# Designing a minibinder against a MarR-type protein

The target is an HTH marR-type domain-containing protein from Burkholderiaceae, possibly just one domain of it.

Target sequence: MILDAEMDLDFLPEHIVHHYHLLNFDLARLHARLFEGTPIERRNAKLTTLVVASLNPGVTQSVFAKLIGQDSSAMTRIVDDLVSDGLLVRAPSPHGRRAIALDITVEGRAALAEYRQIAKQCEQEFTAPLTAEEKKQALHILRKLRRYHSPCTDAIGQDGT

Starting binder, 81 residues: SEADRLMEEFKEFAEEALAKIEDEELKEMAREIYEITMEGTQIMAEADDFNEGTLGSIEYIIAYARAKIRFLLKKDEELQQ

Here is the predicted structure of the unmutated complex.
């Protein structure tokens, strides 16, 4: 606290990227605390995988990797862990191409419901100092930046208008 | 890994700085910075979705922590004058 007031950081506090790095650090610590002891305590790539699997039954692992933005080896490790925990299963693709599809189990849906509540708590704690209007504005600004830098990923109605 | 190297170098720097700081309040501030930085960067380094962006954030956080500890060292040296 007193340290930040006495240090000359030159232009750094005026750049969004400075705050991005500091907030990324803060969020990593918050996530680890809130998900401690769960299979997803080491970040939410597994959570995202469960969400996508719940909404897209029968989709192949290679399509999952592409949708989530993970390379194939990382995706395999994530899926292996979720299968080992009983949250996903591998099954033959319904498209008959000998590809392996991923399906969420009943246990996976129950876990996802629990993790969704913890994720909600994480979002609430992370944004606690913001008013509802400030949060709405922050989401708008972040989506605007994402659209400019990743237009292909956000081509379909991402701003909810 | 590159993240492990950065964290080890920071640990060595911080421990040396903590040994030098004489003022109790400044030492406690430096200790807090050291402990939080090591904990947080370790969490980031072990993330399942670790990537090049994660490494960049670790580098930034460590550089920022080093700057804060150097500032405390300078304040302690001025107090000992």
């Amino acid at each position: 606290m007193i340290l930040d007031a006495e240090m000359d950081l030159d232009f750094l506090p005026e750049h969004i990227v400075h705050h991005y790095h500091l907030l990324n650090f803060d969020l990593a610590r918050l996530h680890a605390r809130l998900f401690e002891g769960t299979p997803i305590e080491r970040r939410n790539a597994k959570l995202t995988t469960l969400v996508v699997a719940s909404l897209n039954p029968g989709v192949t692992q290679s399509v999952f990797a592409k949708l989530i933005g993970q390379d194939s080896s990382a995706m395999t490790r994530i899926v292996d862990d979720l299968v080992s925990d009983g949250l996903l299963v591998r099954a033959p693709s319904p498209h008959g191409r000998r590809a392996i599809a991923l399906d969420i189990t009943v246990e996976g849906r129950a876990a996802l419901a629990e993790y969704r509540q913890i994720a909600k708590q994480c979002e609430q704690e992370f944004t606690a100092p913001l008013t509802a209007e400030e949060k709405k504005q922050a989401l708008h600004i972040l989506r605007k930046l994402r659209r400019y830098h990743s237009p292909c990923t956000d081509a379909i109605g991402q701003d909810g208008t | 890994s590159e993240a492990d190297r950065l964290m080890e170098e920071f640990k060595e720097f911080a421990e040396e700085a903590l040994a030098k700081i004489e003022d109790e309040e400044l030492k406690e501030m430096a200790r807090e910075i050291y402990e939080i930085t090591m904990e947080g960067t370790q969490i980031m380094a072990e993330a399942d979705d670790f990537n090049e962006g994660t490494l960049g954030s670790i580098e930034y956080i460590i550089a920022y922590a080093r700057a804060k500890i150097r500032f405390l060292l300078k304040k302690d040296e001025e107090l000992q004058q």

The target's site spans an N-terminal stretch from Leu3 to Leu12, a helical face from His18 to Ala32, and a loop from Glu41 to Asn44. The binder meets it with helices 2 and 3 and the loop between them. All structures and binding effects here are computed rather than measured, and may be mistaken.

Each round makes replacements in the binder and compares the result with the reference, the best design so far.

## Round 1: Asp48→Glu

Binder loop residue Asp48 makes a backbone hydrogen bond with target Arg42 and a salt bridge with target Lys46. With glutamate, predicted binding is about the same. The salt bridge survives, but the backbone bond goes and the carboxylate approaches the target's like-charged Asp81. The starting design remains the reference.

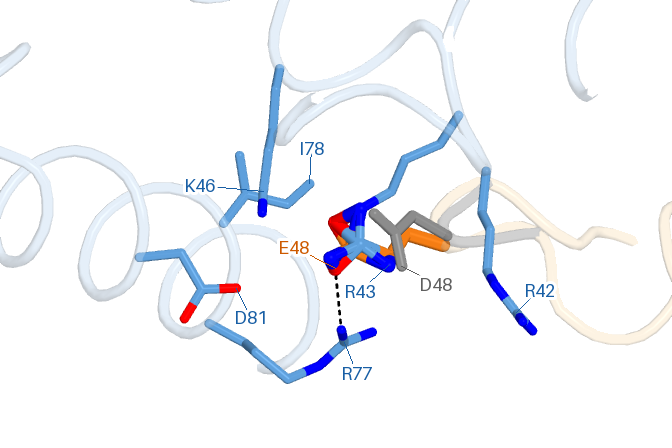
Asp48→Glu near target Arg42, Lys46 and Asp81, with the old side chain gray, the new one orange and target residues blue. These views use one predicted model apiece and draw its polar contacts as dashes; some don't hold up in repeat predictions, and the text doesn't count them.

## Round 2: Asp48→Ser, Tyr60→Leu, Phe71→Tyr

Alongside Asp48, two helix 3 residues change: Tyr60, which hydrogen-bonds to target His18 and rests against His21, and Phe71, which covers target Leu3, Glu6 and Met7. The variant badly underperforms in silico, with no reliable placement on the target. Losing the Asp48 charge or the Tyr60 ring could matter, but the effects cannot be separated.

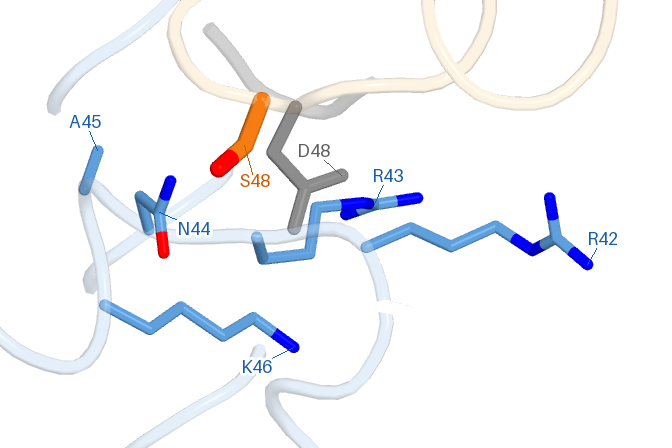
Asp48→Ser beside target Arg42 through Lys46.

## Round 3: Phe71→Met

This time Phe71 alone changes, over target Leu3, Glu6 and Met7. The modelled interface holds steady, and the reference stands. Methionine reaches the same residues, suggesting that a long, flexible nonpolar chain can substitute for the ring.

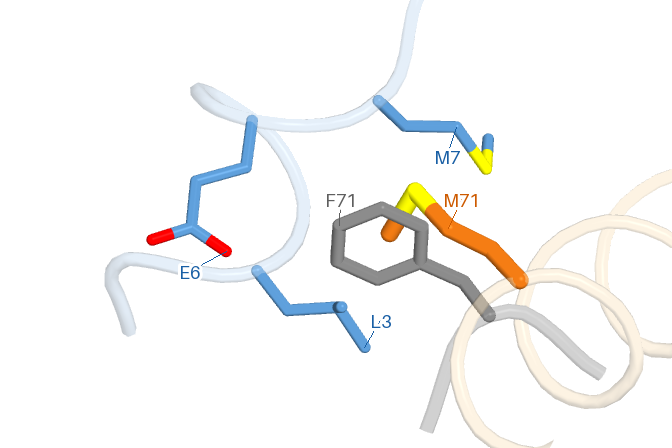
Phe71→Met with target Leu3, Glu6 and Met7.

## Round 4: Ile36→Val

Ile36, in binder helix 2, lies against target Phe25 and Arg29. Valine leaves predicted binding essentially unchanged and is not carried forward. It keeps both contacts, so isoleucine's extra carbon seems dispensable.

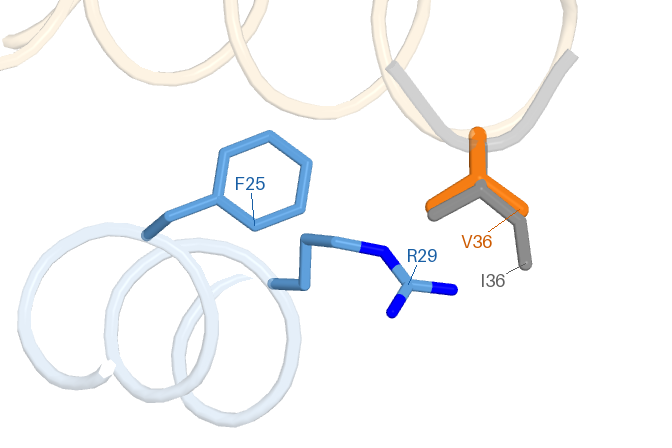
Ile36→Val with target Phe25 and Arg29.

## Round 5: Glu46→Leu, Ser57→Phe, Tyr60→Asn

Binder Glu46 forms a salt bridge with target Arg42, Ser57 hydrogen-bonds to target His21 and Asn24, and Tyr60 engages target His18 and His21. By the model, the variant is far less likely to bind, and its position is uncertain. Phenylalanine may crowd a small polar site while asparagine removes ring packing, though neither is tested alone.

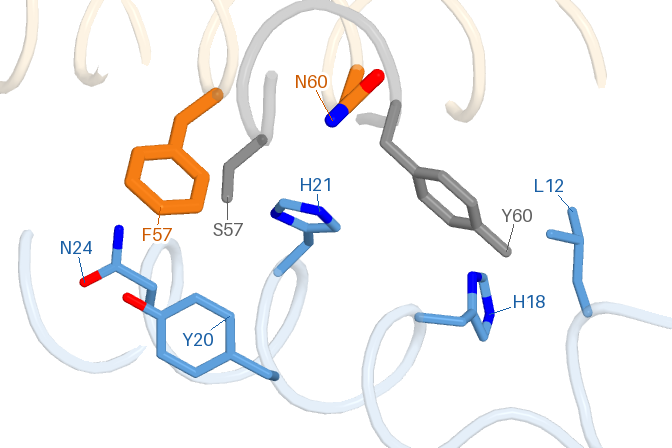
Ser57→Phe and Tyr60→Asn near target His18, His21 and Asn24.

## Round 6: Met44→Asn

Met44, in binder helix 2, nestles against target Phe25. The modelled interaction gets weaker, and the replacement is dropped. Asn44 only grazes target Ala28, and binder Ser57 loses its hydrogen bond to target Asn24. A short polar amide is probably poor cover for an aromatic ring.

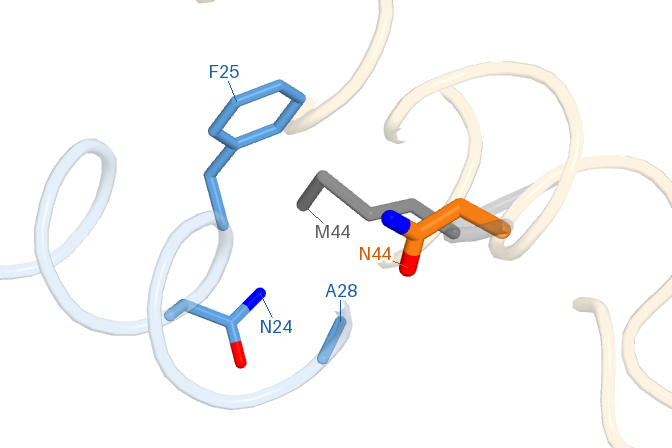
Met44→Asn with target Asn24, Phe25 and Ala28.

## Round 7: Glu39→Lys, Tyr64→Asp, Lys68→Leu

Binder Glu39 pairs with target Arg29. Tyr64 hydrogen-bonds to target Asp4 and contacts Leu9, His18 and Leu22, while Lys68 lies along target Leu3 and Met7. The modelled interface deteriorates sharply, leaving no trustworthy arrangement. Charge repulsion is plausible, since lysine would face arginine and aspartate would face aspartate, but no single cause is established.

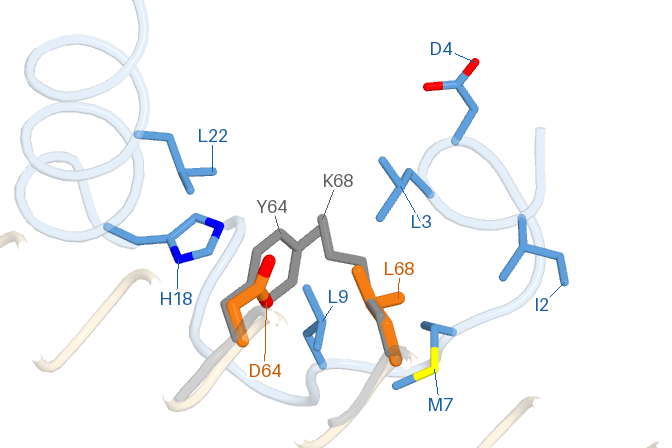
Tyr64→Asp and Lys68→Leu near target Leu3, Asp4, Met7, Leu9, His18 and Leu22.

## Round 8: Ile43→Val, Tyr64→Ile, Phe71→Leu

Binder Ile43 touches target Ala28, Arg29 and Ala32, while Tyr64 and Phe71 both reach the target's N-terminal stretch. This design is predicted to bind worse. Val43 loses target Arg29, Ile64 keeps only Leu9, and Leu71 keeps only Met7. Binder Leu72 and Lys75 also lose target Leu3 and Glu6, respectively. Together, the smaller side chains seem to leave the interface underfilled.

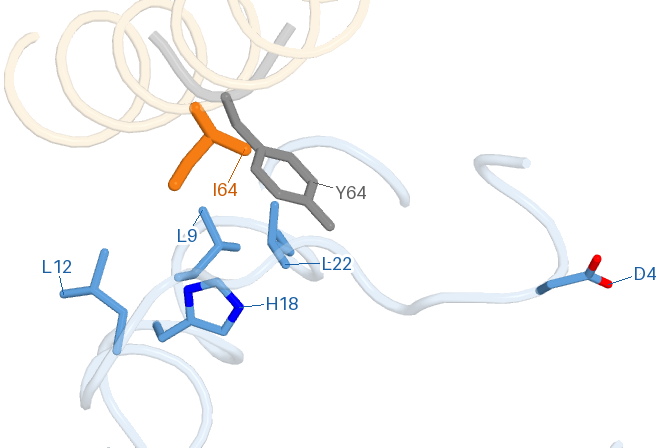
Tyr64→Ile with target Asp4, Leu9, His18 and Leu22.

## Round 9: Glu46→Met, Ala47→Ser, Asp49→Glu

Binder Glu46 pairs with target Arg42, Ala47 touches target Arg43, and Asp49 brushes target Arg43, Asn44, Ala45 and Gln70. In silico, the variant merely matches the reference, which stays. The salt bridge and binder Leu72's contact with target Leu3 disappear. However, Ser47 hydrogen-bonds to the target's Arg42 backbone and Glu49 settles against target Arg43 and Ala45, so gains may offset losses.

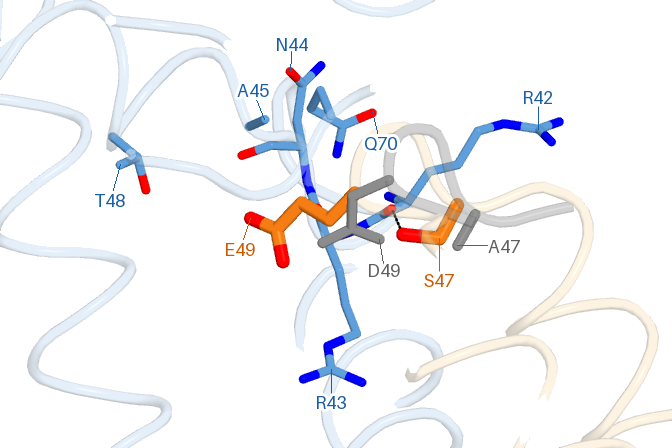
Asp49→Glu and Ala47→Ser beside target Arg42 through Ala45.

## Round 10: Met29→Lys

Met29, in binder helix 2, just reaches target Leu3. The variant is about as likely to bind, by the model, and is set aside. Lysine finds no lasting partner, as might be expected at the interface's edge.

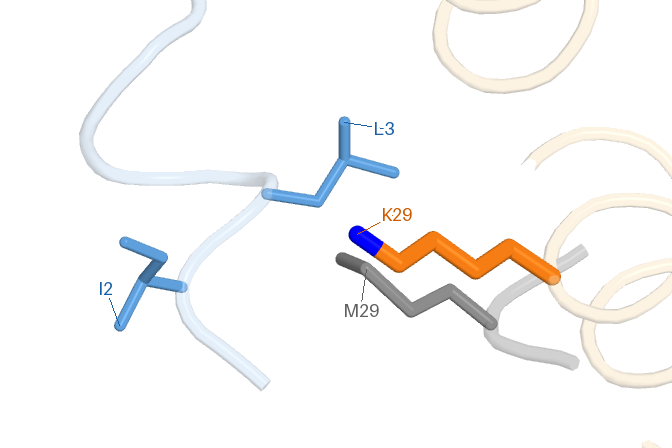
Met29→Lys near target Ile2 and Leu3.

## Round 11: Gly40→Arg

Binder Gly40, in helix 2, makes glancing contact with target Phe25 and Arg29. Arginine makes the modelled interaction much weaker, and the binder has no dependable docking position. Glycine probably lets the helices approach closely, whereas arginine adds bulk and a positive charge beside target Arg29.

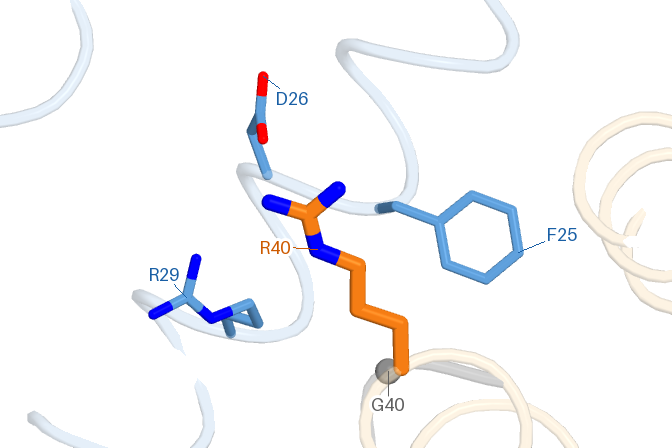
Gly40→Arg with target Phe25, Asp26 and Arg29.

## Round 12: Met29→Leu

Binder Met29, lightly touching target Leu3, changes again. Predicted binding stays level, and so the reference stands. Leucine skims target Met1, while binder Leu72 loses target Leu3. With both charged and nonpolar replacements tolerated, position 29 appears to contribute little.

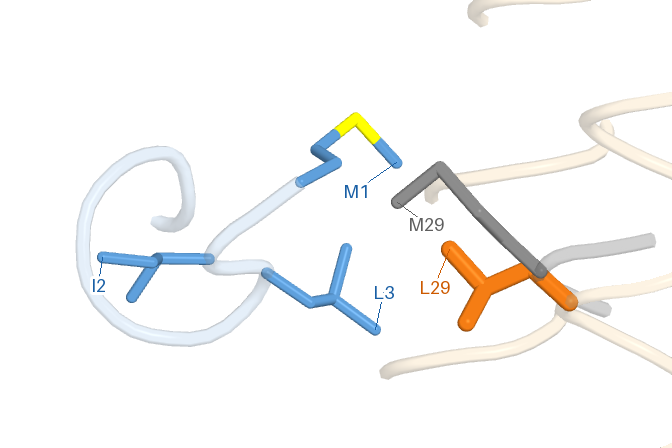
Met29→Leu near target Met1, Ile2 and Leu3.

## Round 13: Ala47→Phe

Binder loop residue Ala47 offers only a methyl group to target Arg43. The phenylalanine variant outperforms the reference in silico and takes its place. The ring reaches target Ala28, His31, Arg42 and Asn44, apparently filling space between the target's helix and loop. Binder Glu46 and Asp48 gain backbone-directed hydrogen bonds to that loop, and Met44 adds target Asn24, although Ile36 loses target Arg29.

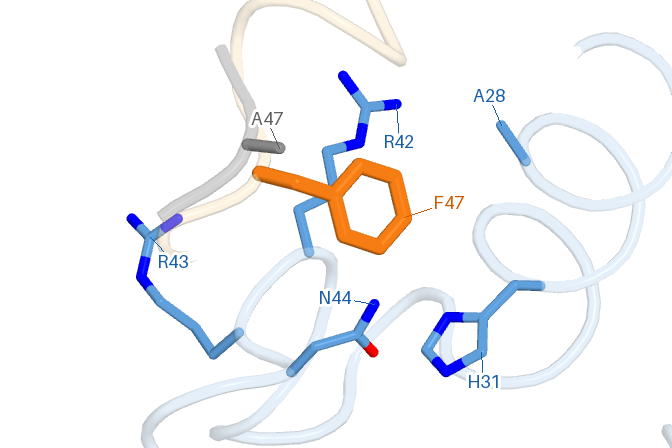
Ala47→Phe with target Ala28, His31, Arg42, Arg43 and Asn44.

## Round 14: Asp48→Glu, Gly56→Asn, Ser57→Thr

Binder Asp48 now lies along the target loop, hydrogen-bonding to the backbone of Arg42 and Asn44 through Lys46. Gly56 grazes target His21, and Ser57 hydrogen-bonds to target His21 and Asn24. The modelled interface improves, and all three replacements join Phe47 in the reference.

Thr57 keeps serine's hydrogen bonds and adds packing, probably through its methyl group, while Asn56 remains marginal. Glu48 pairs backbones with target Arg42 and Arg43 and hydrogen-bonds to Asn44. Binder Asp49 also gains a backbone bond to target Arg43, though Glu46 loses its bonds to the loop. Credit cannot be assigned: Asp48→Glu alone was neutral, but that was without Phe47.

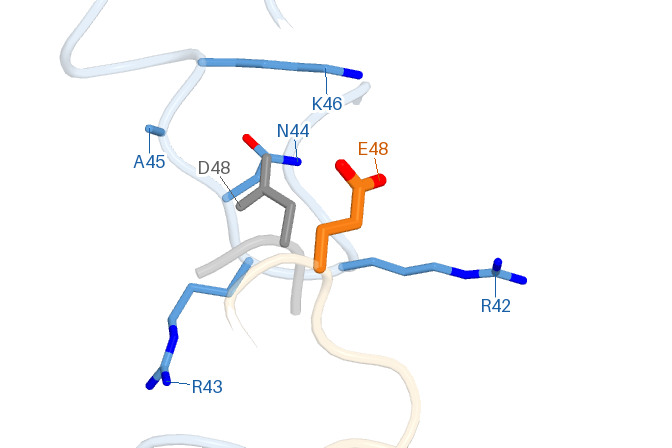
Asp48→Glu beside target Arg42 through Lys46.

## Round 15: Ile36→Trp, Glu48→Tyr, Asn56→Gln

Binder Ile36 touches target Phe25, Glu48 holds target Arg42 through Asn44, and Asn56 brushes target His21. The variant is predicted to bind far worse and is discarded. Trp36 contacts target Phe25 and Arg29, and Gln56 stays peripheral. Tyr48 reaches target Asn44, Lys46, Ile78 and Asp81, but the backbone pairing of binder positions 48 and 49 is gone. That loss may contribute, although the contacts do not fully explain so large a drop.

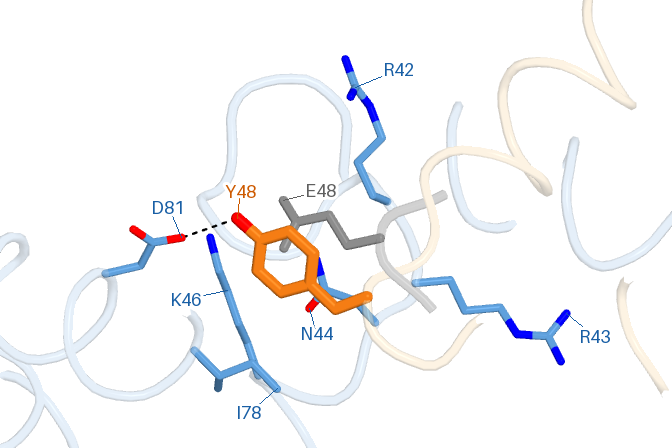
Glu48→Tyr with target Arg42, Arg43, Asn44, Lys46, Ile78 and Asp81.

## The final design

The best design comes from round 14 and carries Ala47→Phe, Asp48→Glu, Gly56→Asn and Ser57→Thr. It is predicted to bind far better than the start, with a confidently modelled interface.

Final sequence: SEADRLMEEFKEFAEEALAKIEDEELKEMAREIYEITMEGTQIMAEFEDFNEGTLNTIEYIIAYARAKIRFLLKKDEELQQ

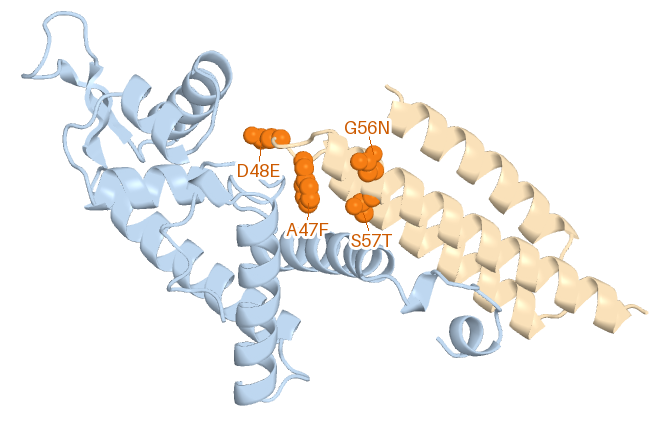
The final complex, with the target pale blue, the binder pale orange and side chains that differ from the start as orange spheres.

## What this target wants

The predictions favor nonpolar cover for the target's helical face, supplied by binder Ile36, Ile43, Met44 and Ile61, with Gly40 leaving room near target Phe25. Toward the target's loop, they favor an aromatic ring at binder position 47, followed by Glu48 and Asp49 pairing with the backbone of target Arg42 and Arg43.

On binder helix 3, the favored pattern is a small hydroxyl-bearing residue at 57 and tyrosines at 60 and 64, combining packing with hydrogen bonds. Lys68 and a long nonpolar side chain at 71 cover target Leu3 and Met7. Binder position 29 is permissive, and 36 accepts valine.

The clearest things to avoid are arginine at binder position 40 and asparagine at 44. Evidence from combined replacements also cautions against removing the tyrosines, enlarging 57 substantially, placing like charges together or disturbing the loop's backbone pairing.